# A Minibinder at the Helical Surface of a Fungal NAD(P)-Binding Protein

The binder covers a largely helical surface on an NAD(P)-binding protein from Agaricomycetes. This surface brings together an N-terminal helix rich in leucine and aromatic residues, a central region of mixed polar and nonpolar character, and a hydrophobic helix from later in the chain.

Target sequence, possibly a single domain of the protein: MGLLYSLWTESFPPSSHFSAGDIPDLAGKVVIVTGANTGIGRATAKELLEHNAKVYIASRNADKAVEAIKELKTETGKDAIFLCLDLADLTSVKSAAEEFLGKEKELHILFNNAGVMFPPINQLTAQGYDLTFGTNVLGHFYFTELLIPALLAGAKSSPDKKARVVNTSSSMSLLARSIDFSTLSDGRARKKKGQTMLYCQSKLGNVLFANELARRFGDEGIISTSLNPGNINSELKRNLSRIEARLLELILYTPAYGAITQLWAGTSSEGIALNGKYLIPWARIGAGNKVGLDSVLAGELWKWLEEQVAKV

Starting minibinder, 67 residues: DEELEKLAEKVKKVYKEYPDDNETAFKKVDELYEESENDKAGVVILALLLGRFLEQYKEAERRAKKR

In silico complex, binder last:
């Protein structure tokens, strides 16, 4: 399956076989959604609350989180719980995991949904990593790693004996050819690679991480998936020609659509069979980037990630 | 970048040769992608795919207006 075929099939999906109404009752399940104050993450949290999950919205901005919780309460009648998490700061990631584990013994579904796209090249994480990779991959790796005991406990307590980790990627993962470890810290190589390729690389990193997690913990009951949520944009159609606006409508979808595939992975009975898969709009298995299936590279990335967080 | 410009011209040529046969066009462009060592080849190919889609859409609009 070639690059263009994958770009095409992911961008022009058939209708979804899964919708919010198909989500089972989630009473008794504890769920974390990273980056849930807005966008796809907020749409995901809304549906989880409507189906009775205990939902933690994990994000960096407390004021925006208070606003999101208030809006979700108005829409659903349910209370989400704020968890302060800055994925660009490994000390904050550790504190967030410790706070969660102080409140909960079990975690059933972790949506690693947050991400940054195209931040200024001069911006780094608190520990000096490339901001894009450090936020999208390294921060989520550390958060997930720290929560593995709760995920294993959640699997044991579930009727199906599974917990789920759902890792948001992008069709931009298809454009990366490898992980260039020299670009993950600041330096000439990173600046030469540029904002676009650093993002593509980070989204491939999400796929590699998801697949390695699936290999390491699948037999212990943790289902790990990666996904392209679709081309989601809700805001900027003001200055487009009629033809450009029509084309954009063909490939850009609302945040509610963007939540479909990750909710399917996280909540549906079909999701039990998805371990190690790359998912595409809507609620389907995709081929993904063949590099995402390279278990040697995934193992190298996992080792690198472990080495970075060991310093925290 | 001269290598990326050469790649772009080859991809445009494939699209011009196969205007109604996406399966063949995609296979030939994928071959060009695999031959390229440039890290940004995928981004260039994506941009050209979107341009091709835009041209096909404009042609469809012109046909619809004539009906």

All structures here are predicted, and every change in binding is computed from them rather than measured. Each round applies one or more swaps to the best design so far, called the reference.

## Helix 3 and the N-terminal helix of the target

Round 1 makes the swap L46->Y in binder helix 3, where the leucine only grazes target L7, M172 and L175. Predicted affinity increases sharply, and the variant becomes the reference. The tyrosine rests against those same residues and hydrogen bonds to target S11, S171 and N231. Elsewhere, binder Y33 gains a hydrogen bond to target R177, while binder D39 and L49 reach target M197 and L7, respectively. The ring probably fills space that leucine leaves open, although this round cannot separate packing from hydrogen bonding.

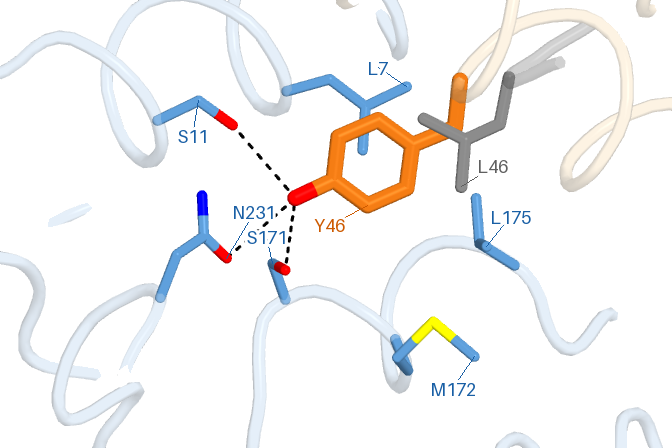
L46->Y, with the old side chain in gray, the new one in orange, and target L7, S11, S171, M172, L175 and N231 in blue. In every panel, a dashed line is a polar contact in that particular model; only those that persist from model to model count as bonds in the text.

Round 2 moves two turns along the helix to F53->K, replacing a ring that lies against target F12 and I251. The swap is predicted to boost binding greatly and is carried forward. The lysine keeps only the contact with F12, and binder Y46 settles against target S171. Lysine may suit a partly exposed site by combining a nonpolar stem with a solvated tip, but the contacts do not explain so large a gain.

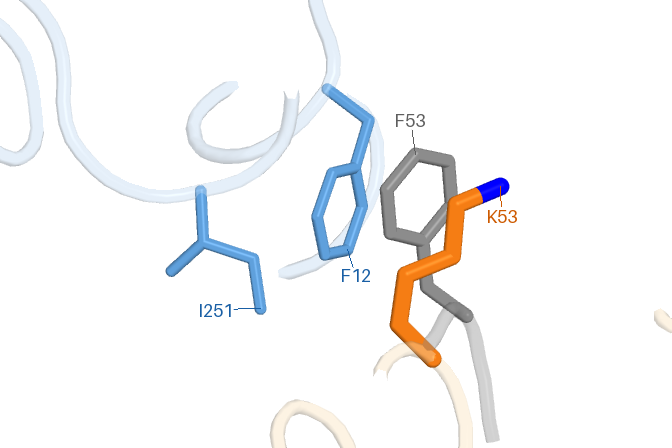
F53->K beside target F12 and I251.

Round 3, Y46->F, removes the hydroxyl from a binder residue that touches target L7, S171, M172 and L175 and hydrogen bonds to S11, S171 and N231. Predicted affinity is essentially unchanged, and the reference keeps its tyrosine. Phenylalanine retains L7 and L175 but forms none of the hydrogen bonds. The advantage over leucine therefore seems to come mainly from the ring, perhaps because the hydroxyl's bonds only repay the cost of taking it out of water.

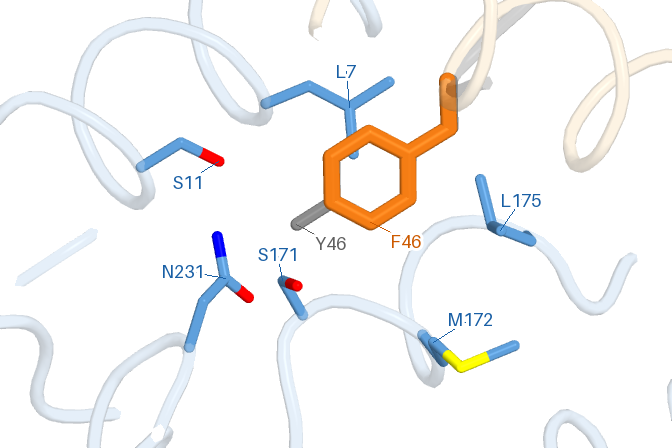
Y46->F among target L7, S11, S171, M172, L175 and N231.

## The flanks of the interface

In round 4, D39->E lengthens an acidic side chain in the binder loop before helix 3, where it forms a salt bridge with target K193. The predicted effect is neutral, so the swap is not kept. Glutamate preserves the bridge and adds contact with target M197, suggesting that either acid can reach the lysine adequately.

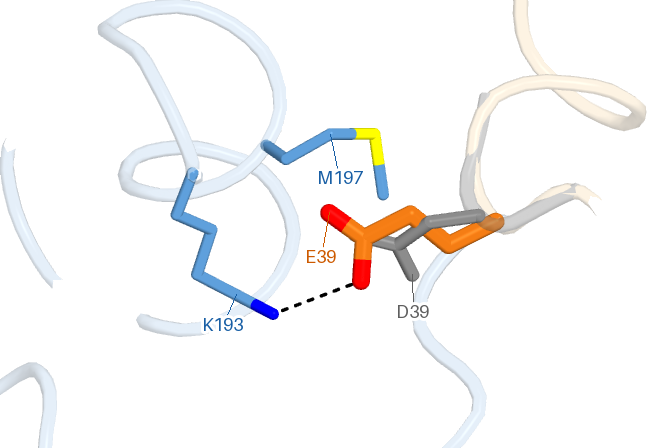
D39->E near target K193 and M197.

Round 5 introduces Y57->K toward the far end of helix 3, where the tyrosine leans on target L250. Predicted affinity holds steady, and the reference stands. The lysine hydrogen bonds to the backbone of L250, while binder L50 and L54 pick up target I251 and L250, respectively. These contacts may offset the loss of the ring, or the position may simply contribute little.

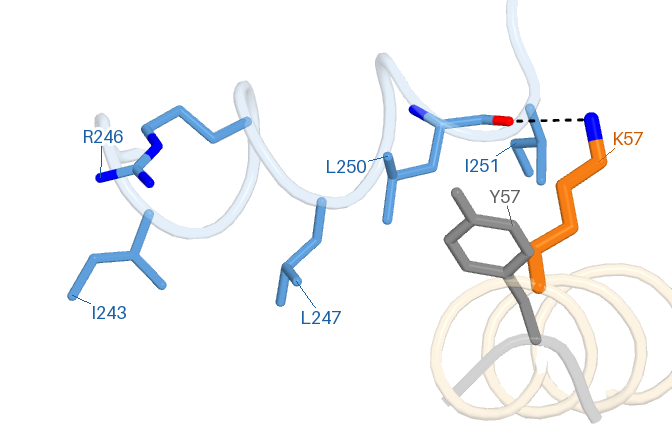
Y57->K alongside target I243, R246, L247, L250 and I251.

## The helical face and its connecting loop

Round 6 combines F26->Y, Y33->E, Y46->E and K53->T. In binder helix 2, F26 covers target L4, Y5 and W8, and Y33 engages target L3 and R177. In helix 3, Y46 occupies its site between target L7 and L175, and K53 meets target F12. Together the swaps are predicted to destabilize the complex severely, and they are discarded. The variant cannot be placed reliably on the target, so its contacts are unknown. Putting charges where aromatic rings cover nonpolar surface is a plausible cause, but no single swap can be blamed.

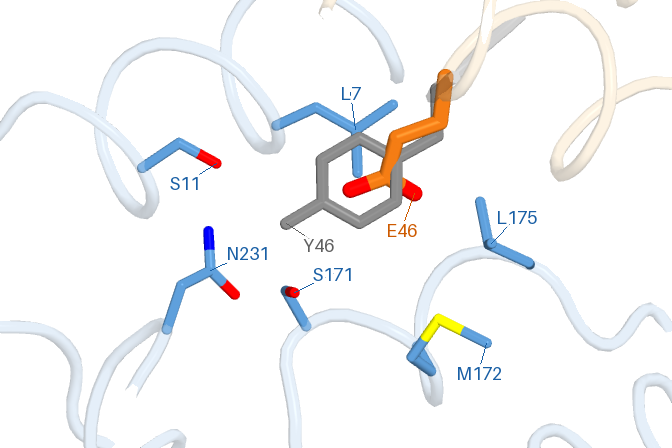
Y46->E, with the variant laid onto the earlier design's pose, amid target L7, S11, S171, M172, L175 and N231.

Round 7 makes N38->Q at a binder loop position that only brushes target R177. The swap is predicted to leave binding much as it is and is not retained. Glutamine remains just as marginal, as might be expected of a similar amide at the edge of the interface.

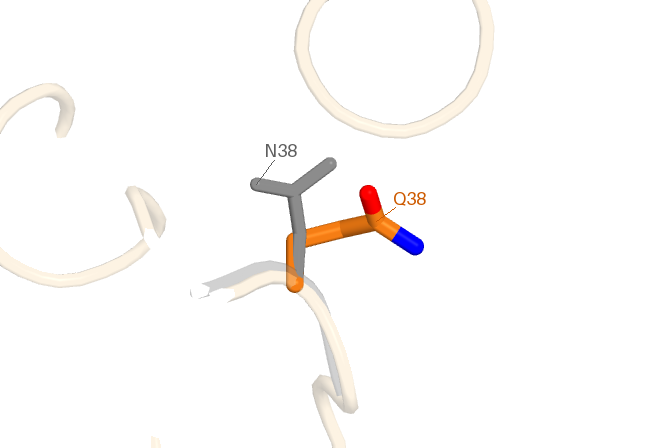
N38->Q, with no target residue close enough to be drawn.

Round 8 applies Y46->Q, G51->K, K53->F and K58->E. Binder Y46 holds its mixed polar and nonpolar site and K53 touches target F12, whereas binder G51 and K58 have no lasting partner on the target. Predicted affinity is far lower, and the reference is unaltered. Q46 retains only target L7, F53 meets target W8 and F12, and K51 and E58 remain unengaged. Binder V43 also loses target T196. Removing the ring at 46 and reversing the favorable swap at 53 probably both contribute, though their shares are unresolved.

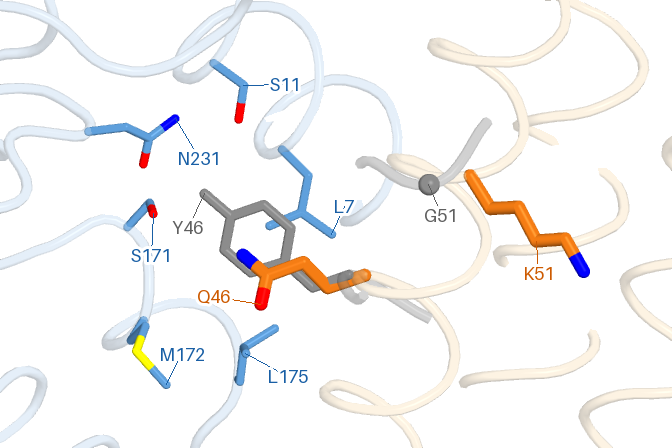
Y46->Q and G51->K, with target L7, S11, S171, M172, L175 and N231.

Round 9 brings S36->Y to the binder loop, where the serine's backbone hydrogen bonds to target R177. The predicted effect is negligible, and serine stays. Tyrosine makes the same bond and adds no contact, consistent with an interaction that depends on the main chain.

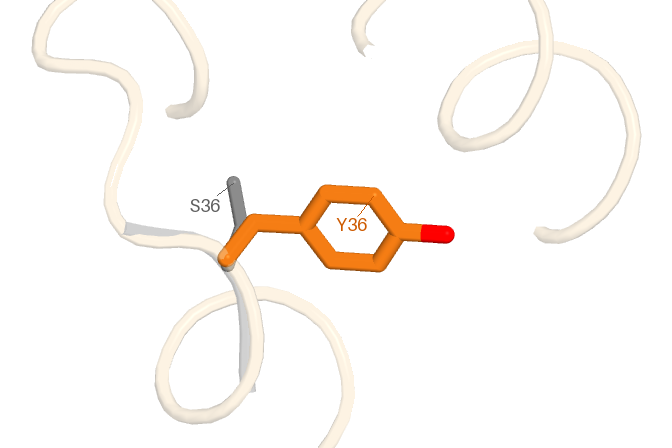
S36->Y, with no target residue within drawing range.

## Along the length of helix 3

Round 10 joins K40->E, A41->I, Y46->W and L49->I. Binder K40 lies against target M197, A41 skims target R177, Y46 sits between target L7 and L175, and L49 nestles among target L4, L7 and W8. The set is predicted to diminish binding greatly and is dropped.

E40 loses M197 and W46 keeps only L7, while both isoleucines reproduce their predecessors' contacts. Binder L50 gains target L247, but binder Y33 loses a hydrogen bond to R177 and binder V43 parts from target T196. Tryptophan may be too bulky for a site that accepts tyrosine or phenylalanine, although the accompanying swaps prevent a firm conclusion.

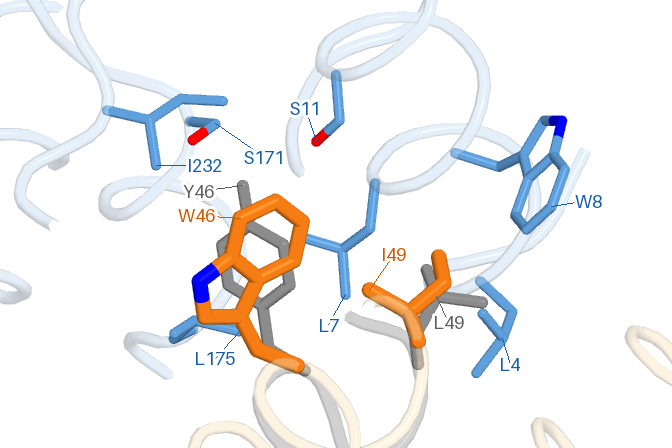
Y46->W and L49->I, with target L4, L7, W8, S11, S171, L175 and I232.

Round 11, Y57->Q, again replaces the binder tyrosine resting on target L250. Predicted affinity is about the same, and the swap is set aside. Glutamine makes no persistent contact with the target, though binder D30 now touches target L4. With lysine and glutamine both tolerated, the ring at 57 appears dispensable.

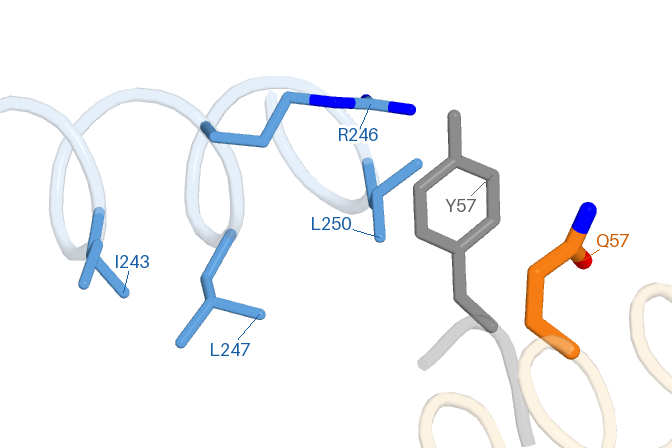
Y57->Q near target I243, R246, L247 and L250.

In round 12, L49->F enlarges the binder side chain seated among target L4, L7 and W8. Predicted affinity decreases steeply, so leucine remains. Phenylalanine keeps L4 and W8 but trades L7 for target F12, and binder Y15 gains contact with L4. Meanwhile, binder Y46 loses its hydrogen bonds to target S11 and S171, and binder Y33 loses one to target R177. Since round 3 suggests that the Y46 bonds are expendable, their loss is probably a symptom of the larger ring pushing the binder out of its close fit.

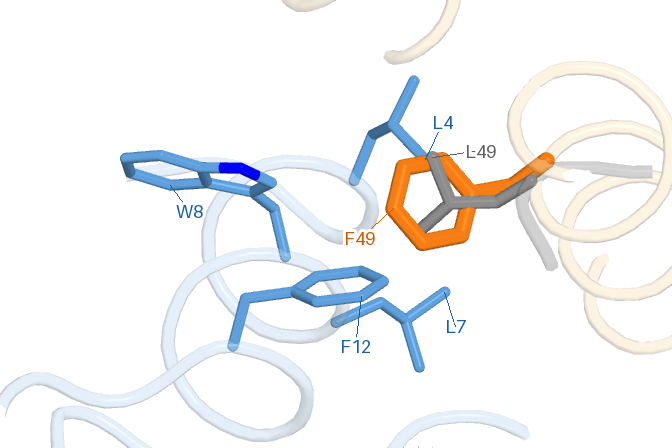
L49->F against target L4, L7, W8 and F12.

## Around target K193, I251 and R177

Round 13 combines D39->E, K40->N, L50->I and Y57->K. In the reference, binder D39 pairs with target K193, while binder K40, L50 and Y57 touch target M197, F12 and L250, respectively. The combination is predicted to stabilize the complex, clearly though less than the early gains, and becomes the reference.

E39 keeps the salt bridge and lies along K193 and M197, and I50 shifts to target I251. N40 and K57 make only glancing contact with M197 and L250, and binder D30 adds packing against target L4. Because D39->E and Y57->K are each neutral alone, the gain may come from K40->N, L50->I or an interplay among the swaps.

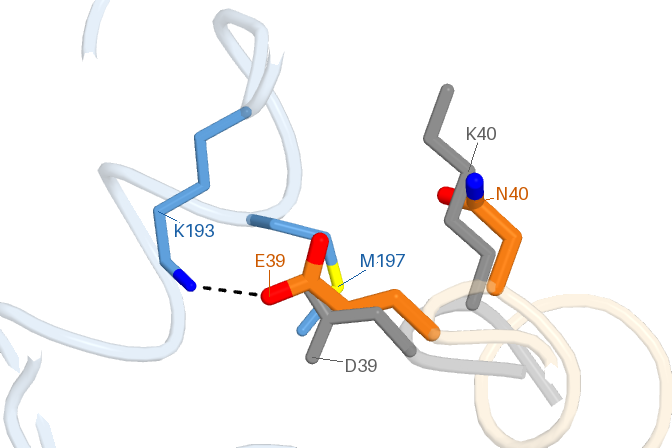
D39->E and K40->N beside target K193 and M197.

Round 14 makes Y33->F in binder helix 2. The tyrosine lies against target L3 and R177 and hydrogen bonds to that arginine through both backbone and side chain. Predicted affinity scarcely moves, and tyrosine is retained. Phenylalanine loses only the side-chain bond, which suggests that the hydroxyl adds little here.

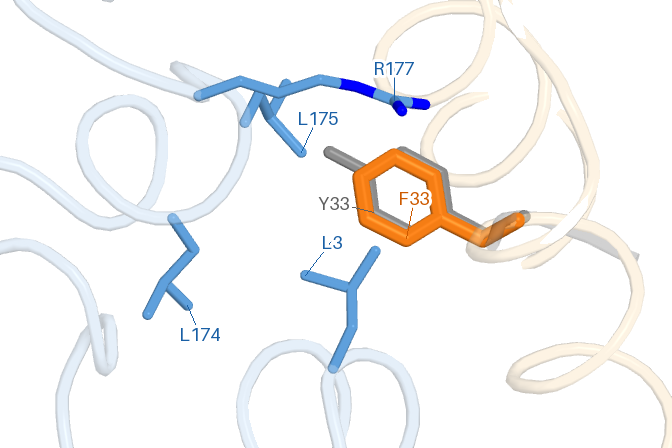
Y33->F among target L3, L174, L175 and R177.

## The interface as a whole

The best design is that of round 13, whose predicted affinity is far higher than that of the starting binder. It carries D39->E, K40->N, L46->Y, L50->I, F53->K and Y57->K, and its interface is modelled with confidence.

Final sequence: DEELEKLAEKVKKVYKEYPDDNETAFKKVDELYEESENENAGVVIYALLIGRKLEQKKEAERRAKKR

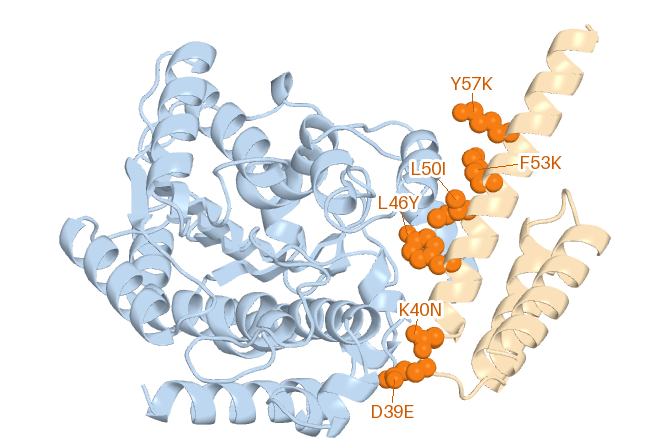
The final complex, with the target in pale blue, the binder in pale orange, and side chains that differ from the start as orange spheres.

The predictions favor a binder whose helix 3 fits closely against the target's N-terminal helix and the neighboring patch around L175. Binder position 46 does best with tyrosine or phenylalanine, position 49 with leucine rather than phenylalanine, and position 53 with lysine rather than phenylalanine. In helix 2, binder F26, V29 and Y33 supply nonpolar surface, and D30 hydrogen bonds to the backbone of target L3 and L4, though their individual importance is not established. Either acid at binder position 39 pairs with target K193, and N40 and I50 are supported only as part of a combination. Positions 36, 38 and 57 tolerate the alternatives tried.

The predictions argue against aromatic bulk at 49. Less certainly, since the evidence comes from combined swaps, they also disfavor glutamate, glutamine or tryptophan at 46. At this surface, a side chain of the appropriate size and shape appears to do more for predicted binding than an additional hydrogen bond.